Q: What surface does this nanobody cover on its target, an archaeal DNA-binding protein?

The target is: MERVRLLKTRALNAYERVLDALEAGDYDWAIFLLEQAFQLLIKYILALKLGYFPRVHSISRLLEEAEEVSNEFPDFLARYRNQIAVLEDAYIASRYYPRRYREEDVRDKLEIFKELLELVERHEE

The starting nanobody is: QVQLVETGGGLVQPGGSLRLSCTASGFISRYDQVTWYRQAPGKQRELVAVIRIKDGGTNYTDSVRGRFTISRDNTKNMVYLQMNSLKPEDTAVYYCNVDFDPSWGQGTQVTVSS

Modelled complex:
């Protein structure tokens, strides 16, 4: 239980680092960190409810696996598929190409993260 | 609880170089990423660099991009921060961290002054 709760703590720490990057105007860095926060948060609810999570770097696949917790997770993926794809591309693209994300790009995904956090917290029981 | 040890800080003139080292309890390979932070007097701790352990992917804040290099040596179980072209504004206590864990080491002081 303590090891599983640590996943949520780490997700929230990563989220705080996104806020720091956003304030500093480092939008590519912020998007990179936010992708990490998403992964940790979904891994948390998978570990909490199912006792495992797949070892993948795909928010989409993690959300698909979370169908075993609730259909709300694949519904979340369907609703935000394009925004999640941007996050997933930033994880890969940051190694090879400079990308010019804007403040709006970060803020839109931050709101989506907050929605995911609320969804996860509803299922902690 | 993760135990983190930072070394390699010191006093250096502007334009100089330092290499910081980070160890964490257990094997570095068990973590997803290692990060470097810094905290200047009176300021909040800020992220500087990250390396993903499994694939070696790196990223940096804009203020250090091109001057700092984060790297790993899995055989020595170490992560490094090579700092070149140091400026007075790089003066800070530098910390490493793993997987955004809430635990912190003591850090290592870097002072850049003429």
């Amino acid at each position: 239980m303590e090891r599983v709760r640590l996943l949520k703590t780490r997700a929230l720490n990563a989220y705080e680092r996104v806020l720091d990057a956003l304030e500093a105007g480092d939008y590519d860095w912020a998007i990179f960190l936010l992708e990490q926060a998403f992964q940790l948060l979904i891994k948390y609810i998978l570990a909490l409810k199912l006792g495992y999570f797949p070892r993948v770097h795909s928010i989409s696949r993690l959300l698909e696996e979370a169908e075993e917790v609730s259909n709300e997770f694949p519904d979340f993926l369907a609703r935000y598929r394009n925004q999640i794809a941007v996050l997933e591309d930033a994880y890969i693209a940051s190694r090879y190409y400079p990308r010019r994300y804007r403040e709006e790009d970060v803020r839109d995904k931050l709101e989506i993260f907050k929605e995911l956090l609320e969804l996860v917290e509803r299922h902690e029981e | 609880q993760v135990q983190l040890v930072e070394t390699g800080g010191g006093l250096v003139q502007p334009g100089g170089s330092l290499r910081l080292s980070c160890t964490a309890s257990g094997f570095i390979s068990r973590y997803d990423q290692v990060t470097w932070y810094r905290q200047a007097p009176g300021k909040q701790r800020e992220l500087v660099a990250v390396i993903r352990i499994k694939d070696g992917g790196t990223n940096y804040t804009d203020s250090v991009r091109g001057r700092f290099t984060i790297s790993r040596d899995n055989t020595k179980n170490m992560v490094y921060l090579q700092m070149n072209s140091l400026k007075p504004e790089d003066t800070a206590v530098y910390y490493c961290n793993v997987d955004f864990d809430p635990s912190w080491g003591q850090g290592t002081q870097v002072t850049v002054s003429s």

A: It covers a mostly helical surface, where the target's Trp29, Phe32 and Leu33 offer hydrophobic contacts and Arg10, Arg17 and Arg95 carry positive charge. Numbering is sequential along each chain, not an antibody scheme. Every structure and binding outcome here is computed rather than measured.

Q: Is the mutant with arginine 30 to tyrosine, glycine 57 to lysine and aspartate 99 to lysine worse at binding than the start?

A: Yes, it is predicted to be far worse. No reliable pose emerges to compare contacts. The binder's Asp99, in CDR3, forms a salt bridge with the target's Arg10, so lysine may be repelled there, though the CDR1 and CDR2 edits could contribute.

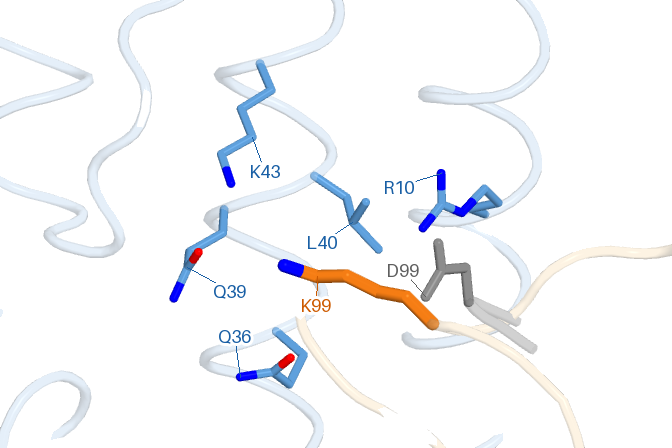
Aspartate 99 to lysine near target Arg10 and Lys43, with the old side chain gray, the new orange and target residues blue. Throughout, dashed lines are the polar contacts of just the one model drawn; the text counts only contacts that most of the models share.

Q: Does arginine 52 to tryptophan make a weaker or stronger partner?

A: Stronger, by prediction, and it becomes the running best. This CDR2 residue keeps the target's Phe32 and trades Tyr91 for Ser94 and Arg95, while binder Asn59 gains a hydrogen bond to the Ser94 backbone. An uncharged ring probably suits Arg95 better than another arginine does.

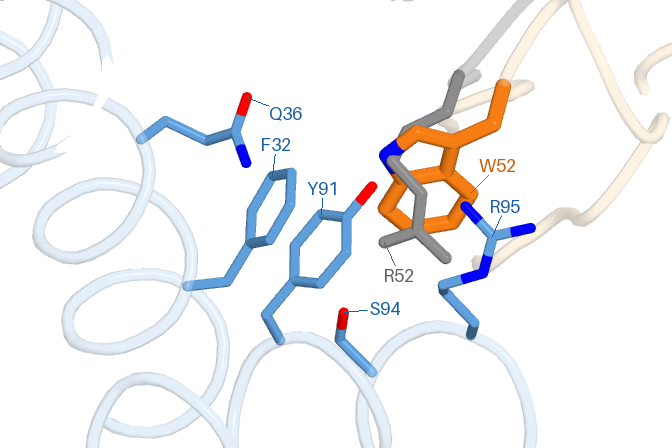
Arginine 52 to tryptophan, with target Phe32, Ser94 and Arg95.

Q: Would tryptophan 52 to phenylalanine, aspartate 55 to glutamate and glycine 56 to alanine together mature affinity?

A: Yes, predicted affinity rises, and all three CDR2 edits carry forward. Phe52 still lies against the target's Phe32 and Arg95. The longer Glu55 keeps the Arg95 salt bridge and adds hydrogen bonds to target His57 and Tyr91, while Ala56 gains a backbone hydrogen bond to Arg95. This mutant alone cannot divide the credit.

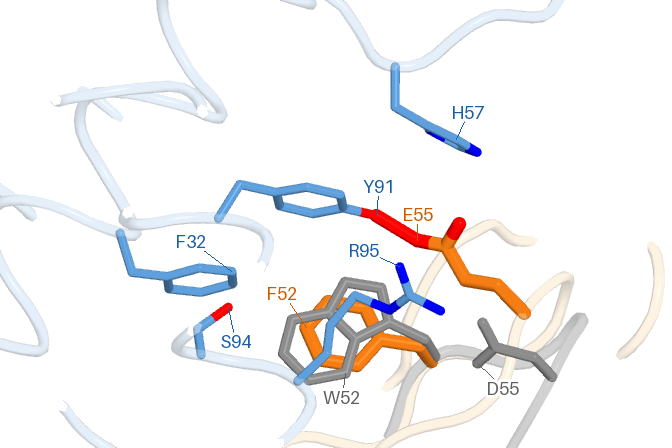
Tryptophan 52 to phenylalanine and aspartate 55 to glutamate, with target Phe32, His57 and Arg95.

Q: Does alanine 56 to glutamine bind worse than the running best?

A: No, it is predicted to be equivalent. The hydrogen bond to the target's Arg95 persists, as expected for a backbone contact.

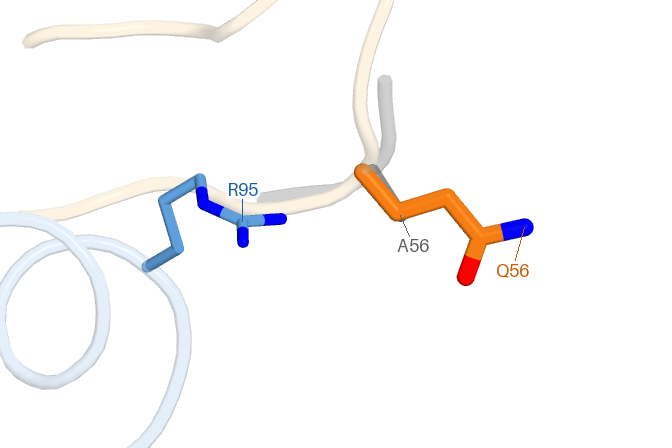
Alanine 56 to glutamine, with target Arg95.

Q: Is the threonine 58 to glutamine mutant weaker or stronger?

A: Apparently neither, as modelled. Either side chain at this CDR2 position only grazes the target's Ser94 and Arg95.

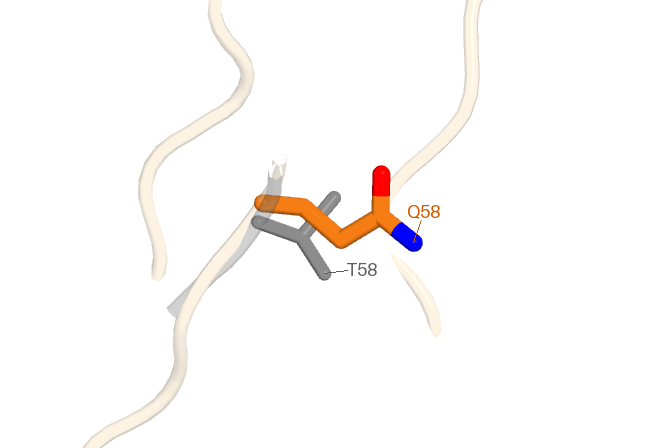
Threonine 58 to glutamine, with no target residue near enough to draw.

Q: Would glutamate 55 to tyrosine, alanine 56 to aspartate and threonine 58 to serine mature affinity?

A: No, they erode predicted affinity. Tyr55 still hydrogen-bonds to the target's His57 but cannot form the Arg95 salt bridge, and Asp56 loses the backbone bond. Binder Asp99 also loses its bridge to target Arg10. Any of these may matter.

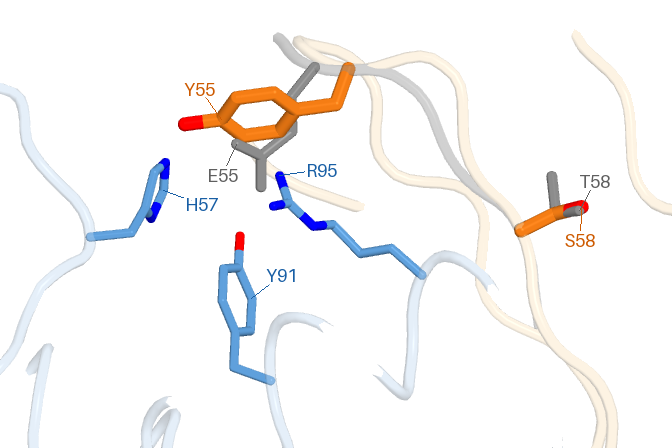
Glutamate 55 to tyrosine and threonine 58 to serine, with target His57, Tyr91 and Arg95.

Q: Is the phenylalanine 52 to leucine mutant worse at binding?

A: Yes, it is computed to be worse. Leucine touches the target's Tyr91 and Arg95 but leaves Phe32, suggesting that contact with this ring is valuable here.

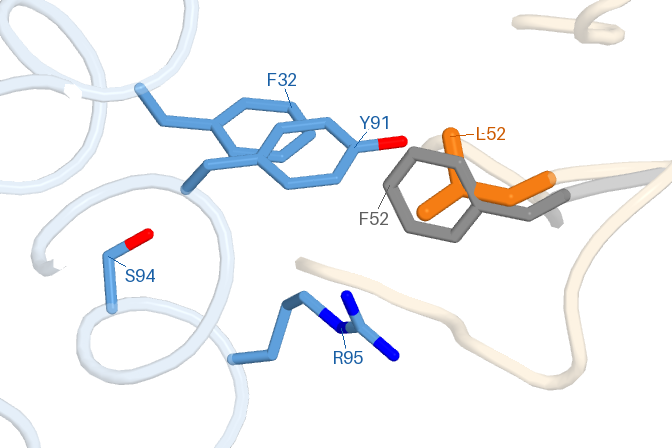
Phenylalanine 52 to leucine, with target Phe32, Tyr91 and Arg95.

Q: Does alanine 56 to glutamate make a weaker or stronger partner?

A: Neither, the prediction suggests. The backbone bond to the target's Arg95 remains, and the new acid adds no salt bridge.

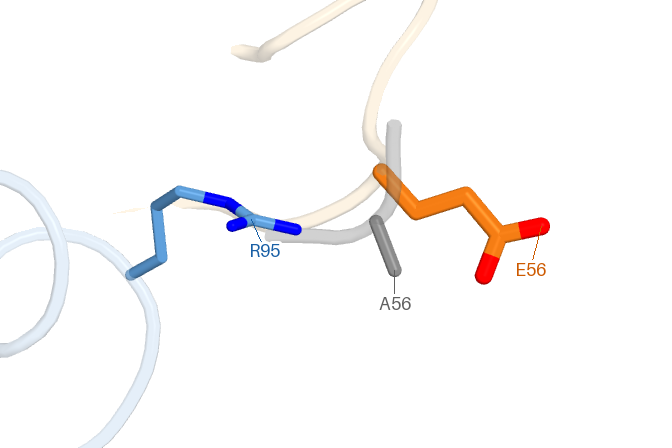
Alanine 56 to glutamate, with target Arg95.

Q: Would threonine 58 to leucine with phenylalanine 100 to leucine count as affinity maturation?

A: No, modelled affinity stays flat. Leu58 remains peripheral. In CDR3, Leu100 keeps the target's Ala14 and Gln36 and gives up Phe32 and Leu33, perhaps offset by a new backbone hydrogen bond to Asn13.

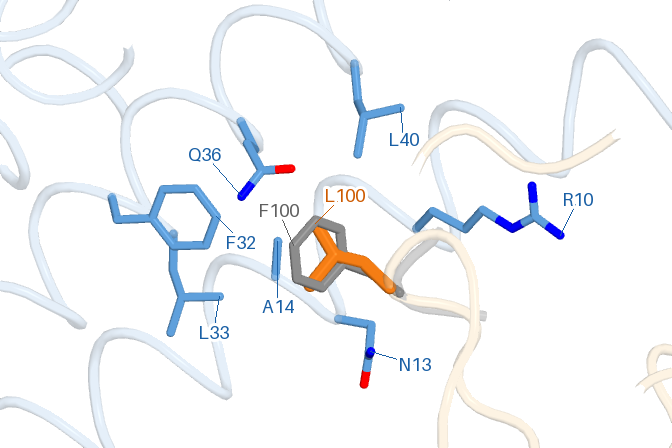
Phenylalanine 100 to leucine, with target Asn13, Ala14, Phe32 and Gln36.

Q: Does proline 102 to glycine bind worse than the running best?

A: Yes, it is predicted to be worse. Proline rests on the target's Thr9, whereas glycine only brushes Asn13. Glycine may also loosen CDR3.

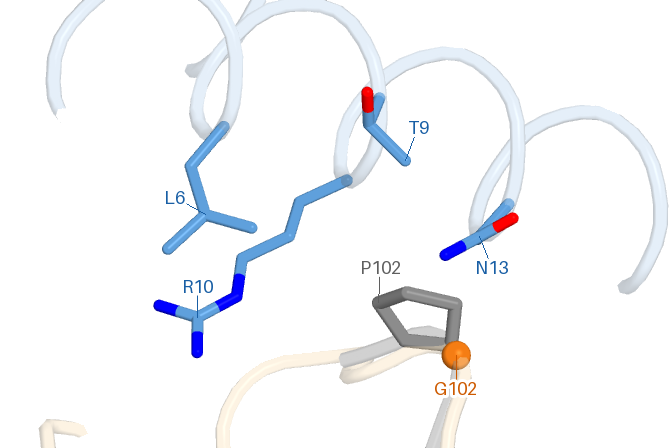
Proline 102 to glycine, with target Thr9 and Asn13.

Q: Do phenylalanine 52 to isoleucine and phenylalanine 100 to isoleucine give a weaker or stronger partner?

A: Apparently neither, by prediction. Ile52 loses the target's Arg95 but, unlike leucine, keeps Phe32, which may explain the tolerance. Ile100 makes the same contacts as Leu100.

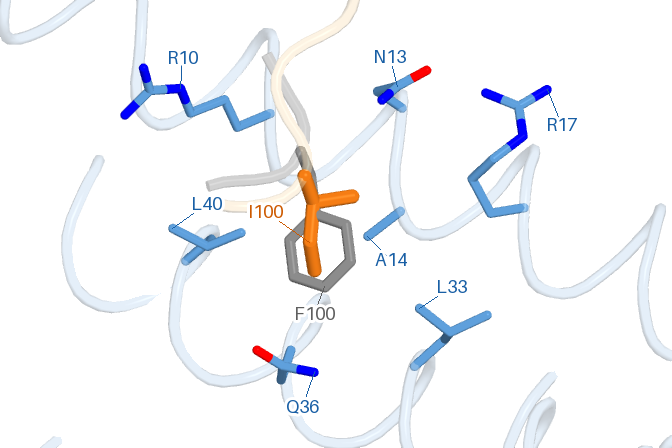
Phenylalanine 100 to isoleucine, with target Asn13, Ala14 and Gln36.

Q: Would valine 50 to tryptophan, glutamate 55 to lysine and alanine 56 to aspartate mature affinity?

A: No, computed affinity falls. Trp50 extends this CDR2 position's reach from the target's Trp29 to Phe32, Leu33 and Gln36, but Lys55 and Asp56 both lose their bonds to Arg95. The extra packing seemingly cannot make up for those polar contacts.

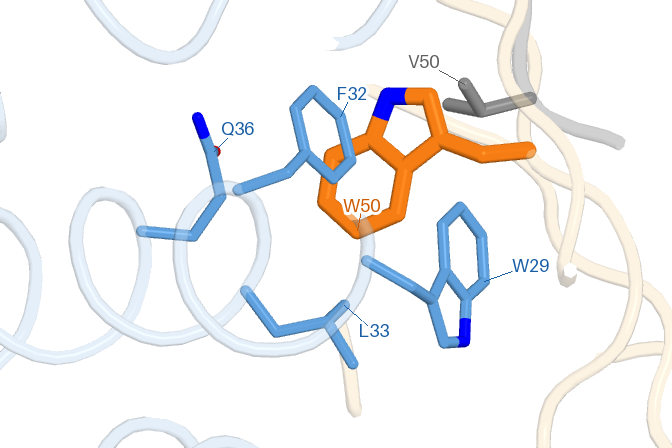
Valine 50 to tryptophan, with target Trp29, Phe32, Leu33 and Gln36.

Q: Is the mutant with aspartate 99 to alanine and proline 102 to tryptophan worse at binding?

A: Yes, far worse in the prediction. Ala99 still touches the target's Arg10 but has no charge to pair with it, and bulky Trp102 scarcely meets Thr9. Both losses may contribute.

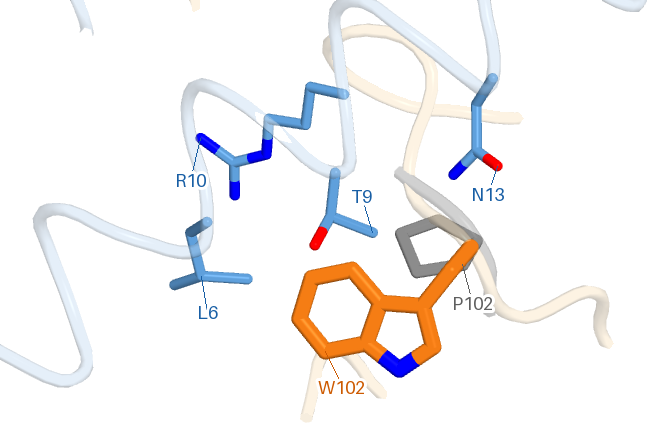
Proline 102 to tryptophan, with target Thr9, Arg10 and Asn13.

Q: Is the glutamate 55 to aspartate mutant weaker or stronger?

A: Weaker, it appears from the model. One carbon shorter, aspartate keeps the salt bridge to the target's Arg95 but loses His57 and Tyr91. This reversion isolates glutamate's benefit and suggests that charge alone is not enough.

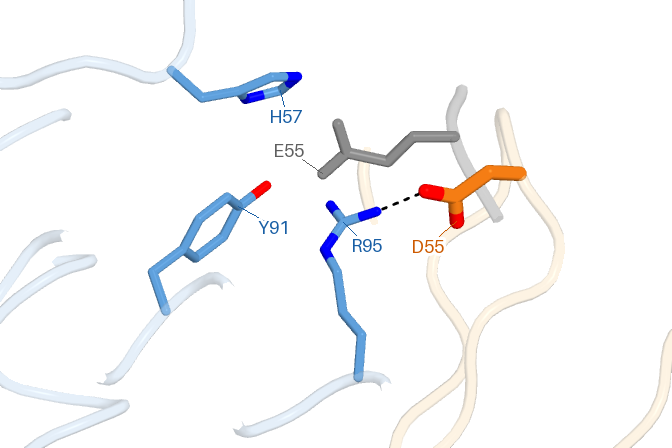
Glutamate 55 to aspartate, with target His57, Tyr91 and Arg95.

Q: Would asparagine 59 to phenylalanine with aspartate 99 to serine mature affinity?

A: No, predicted affinity drops sharply. Phe59 stays on the target's Trp29 but cannot hydrogen-bond to the Ser94 backbone, and Ser99 hardly reaches Arg10. Two polar anchors go at once, so neither takes sole blame.

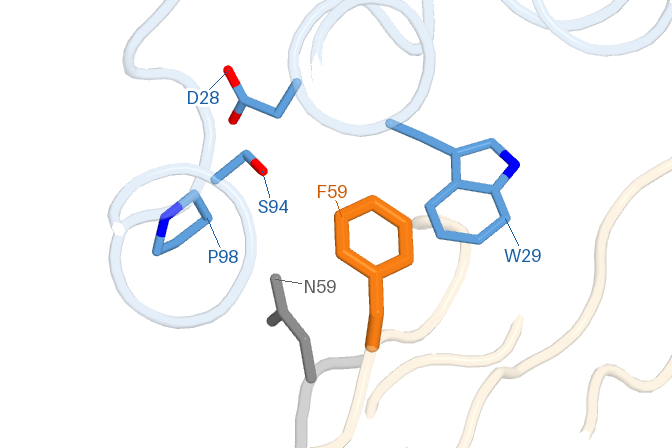
Asparagine 59 to phenylalanine, with target Trp29 and Ser94.

Q: Do lysine 54 to tyrosine, glutamate 55 to alanine and aspartate 101 to glutamate worsen binding?

A: Yes, modelled binding is far worse. Tyr54 removes a positive charge near the target's Arg55 but makes no lasting contact, and Glu101 still bridges to Arg10. Ala55 loses target His57 and the Arg95 salt bridge, making it a likely contributor.

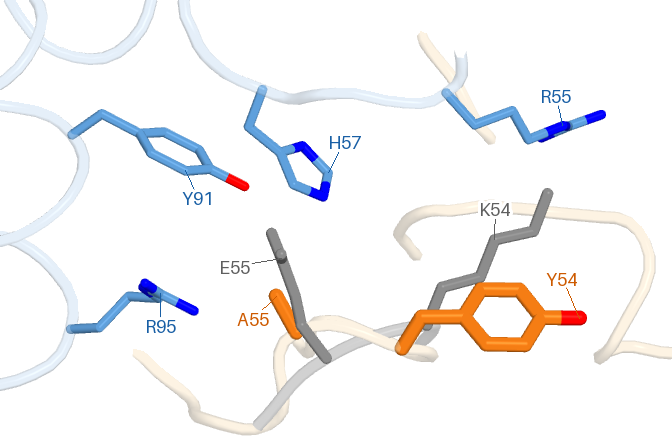
Glutamate 55 to alanine and lysine 54 to tyrosine, with target Arg55, His57 and Arg95.

Q: Does glutamate 55 to isoleucine make a weaker or stronger partner?

A: Weaker, by prediction. Isoleucine sits against the target's Tyr91 and Arg95, but a hydrocarbon side chain supplies neither glutamate's salt bridge nor its hydrogen bonds.

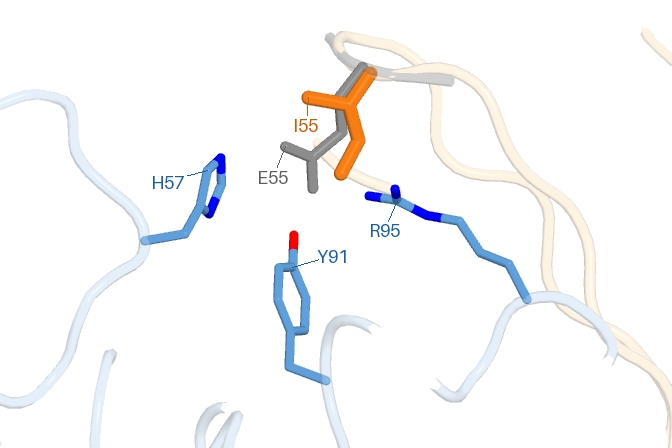
Glutamate 55 to isoleucine, with target His57, Tyr91 and Arg95.

Q: Would glutamine 33 to leucine with phenylalanine 100 to histidine mature affinity?

A: Yes, predicted affinity improves, and this becomes the running best. In CDR1, binder Leu33 gives up glutamine's hydrogen bond to the target's Gln36. His100 leaves target Phe32 and Leu33, but hydrogen-bonds to Gln36 and, through its backbone, to Asn13. A polar ring may suit that spot, though neither edit is tested alone.

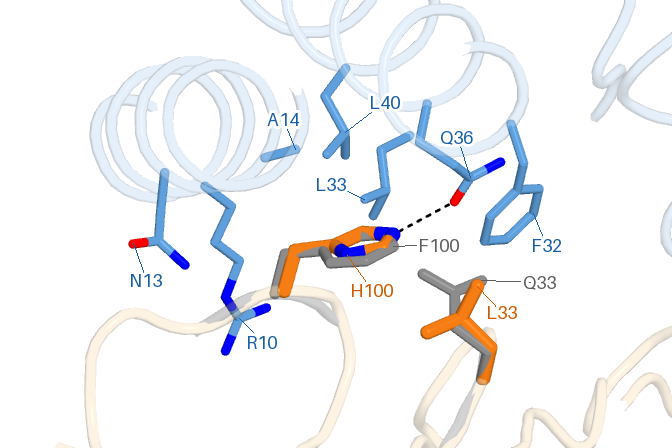
Phenylalanine 100 to histidine and glutamine 33 to leucine, with target Asn13, Ala14 and Gln36.

Q: Which design is best overall?

A: That one, carrying Leu33, Phe52, Glu55, Ala56 and His100. It is predicted to bind far better than the start, with a confidently modelled interface.

Its sequence is: QVQLVETGGGLVQPGGSLRLSCTASGFISRYDLVTWYRQAPGKQRELVAVIFIKEAGTNYTDSVRGRFTISRDNTKNMVYLQMNSLKPEDTAVYYCNVDHDPSWGQGTQVTVSS

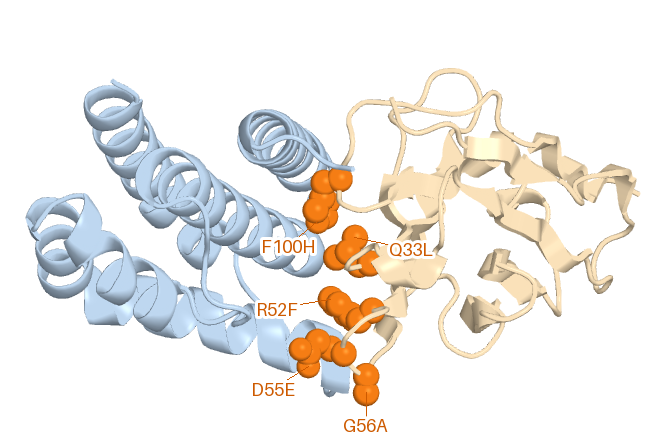
The final complex, target pale blue and binder pale orange, with side chains that differ from the start as orange spheres.

Q: What does this target want from a binder?

A: The predictions favor acids facing its arginines: binder Asp99 and Asp101 at target Arg10, and Glu55 at Arg95, long enough to reach His57 too. Every replacement of Glu55 fares worse, and every mutant lacking Asp99 far worse, although Asp99 is never edited alone.

They also favor binder Phe52 against target Phe32, Pro102 against Thr9, and probably Asn59 bonded to the Ser94 backbone. Binder position 100 accepts several hydrophobic side chains, but the best design has histidine there, together with leucine at 33. Positions 56 and 58 tolerate some variety without further gain. Avoid shortening Glu55, neutralizing or reversing the key acids, or trading polar anchors for bulk.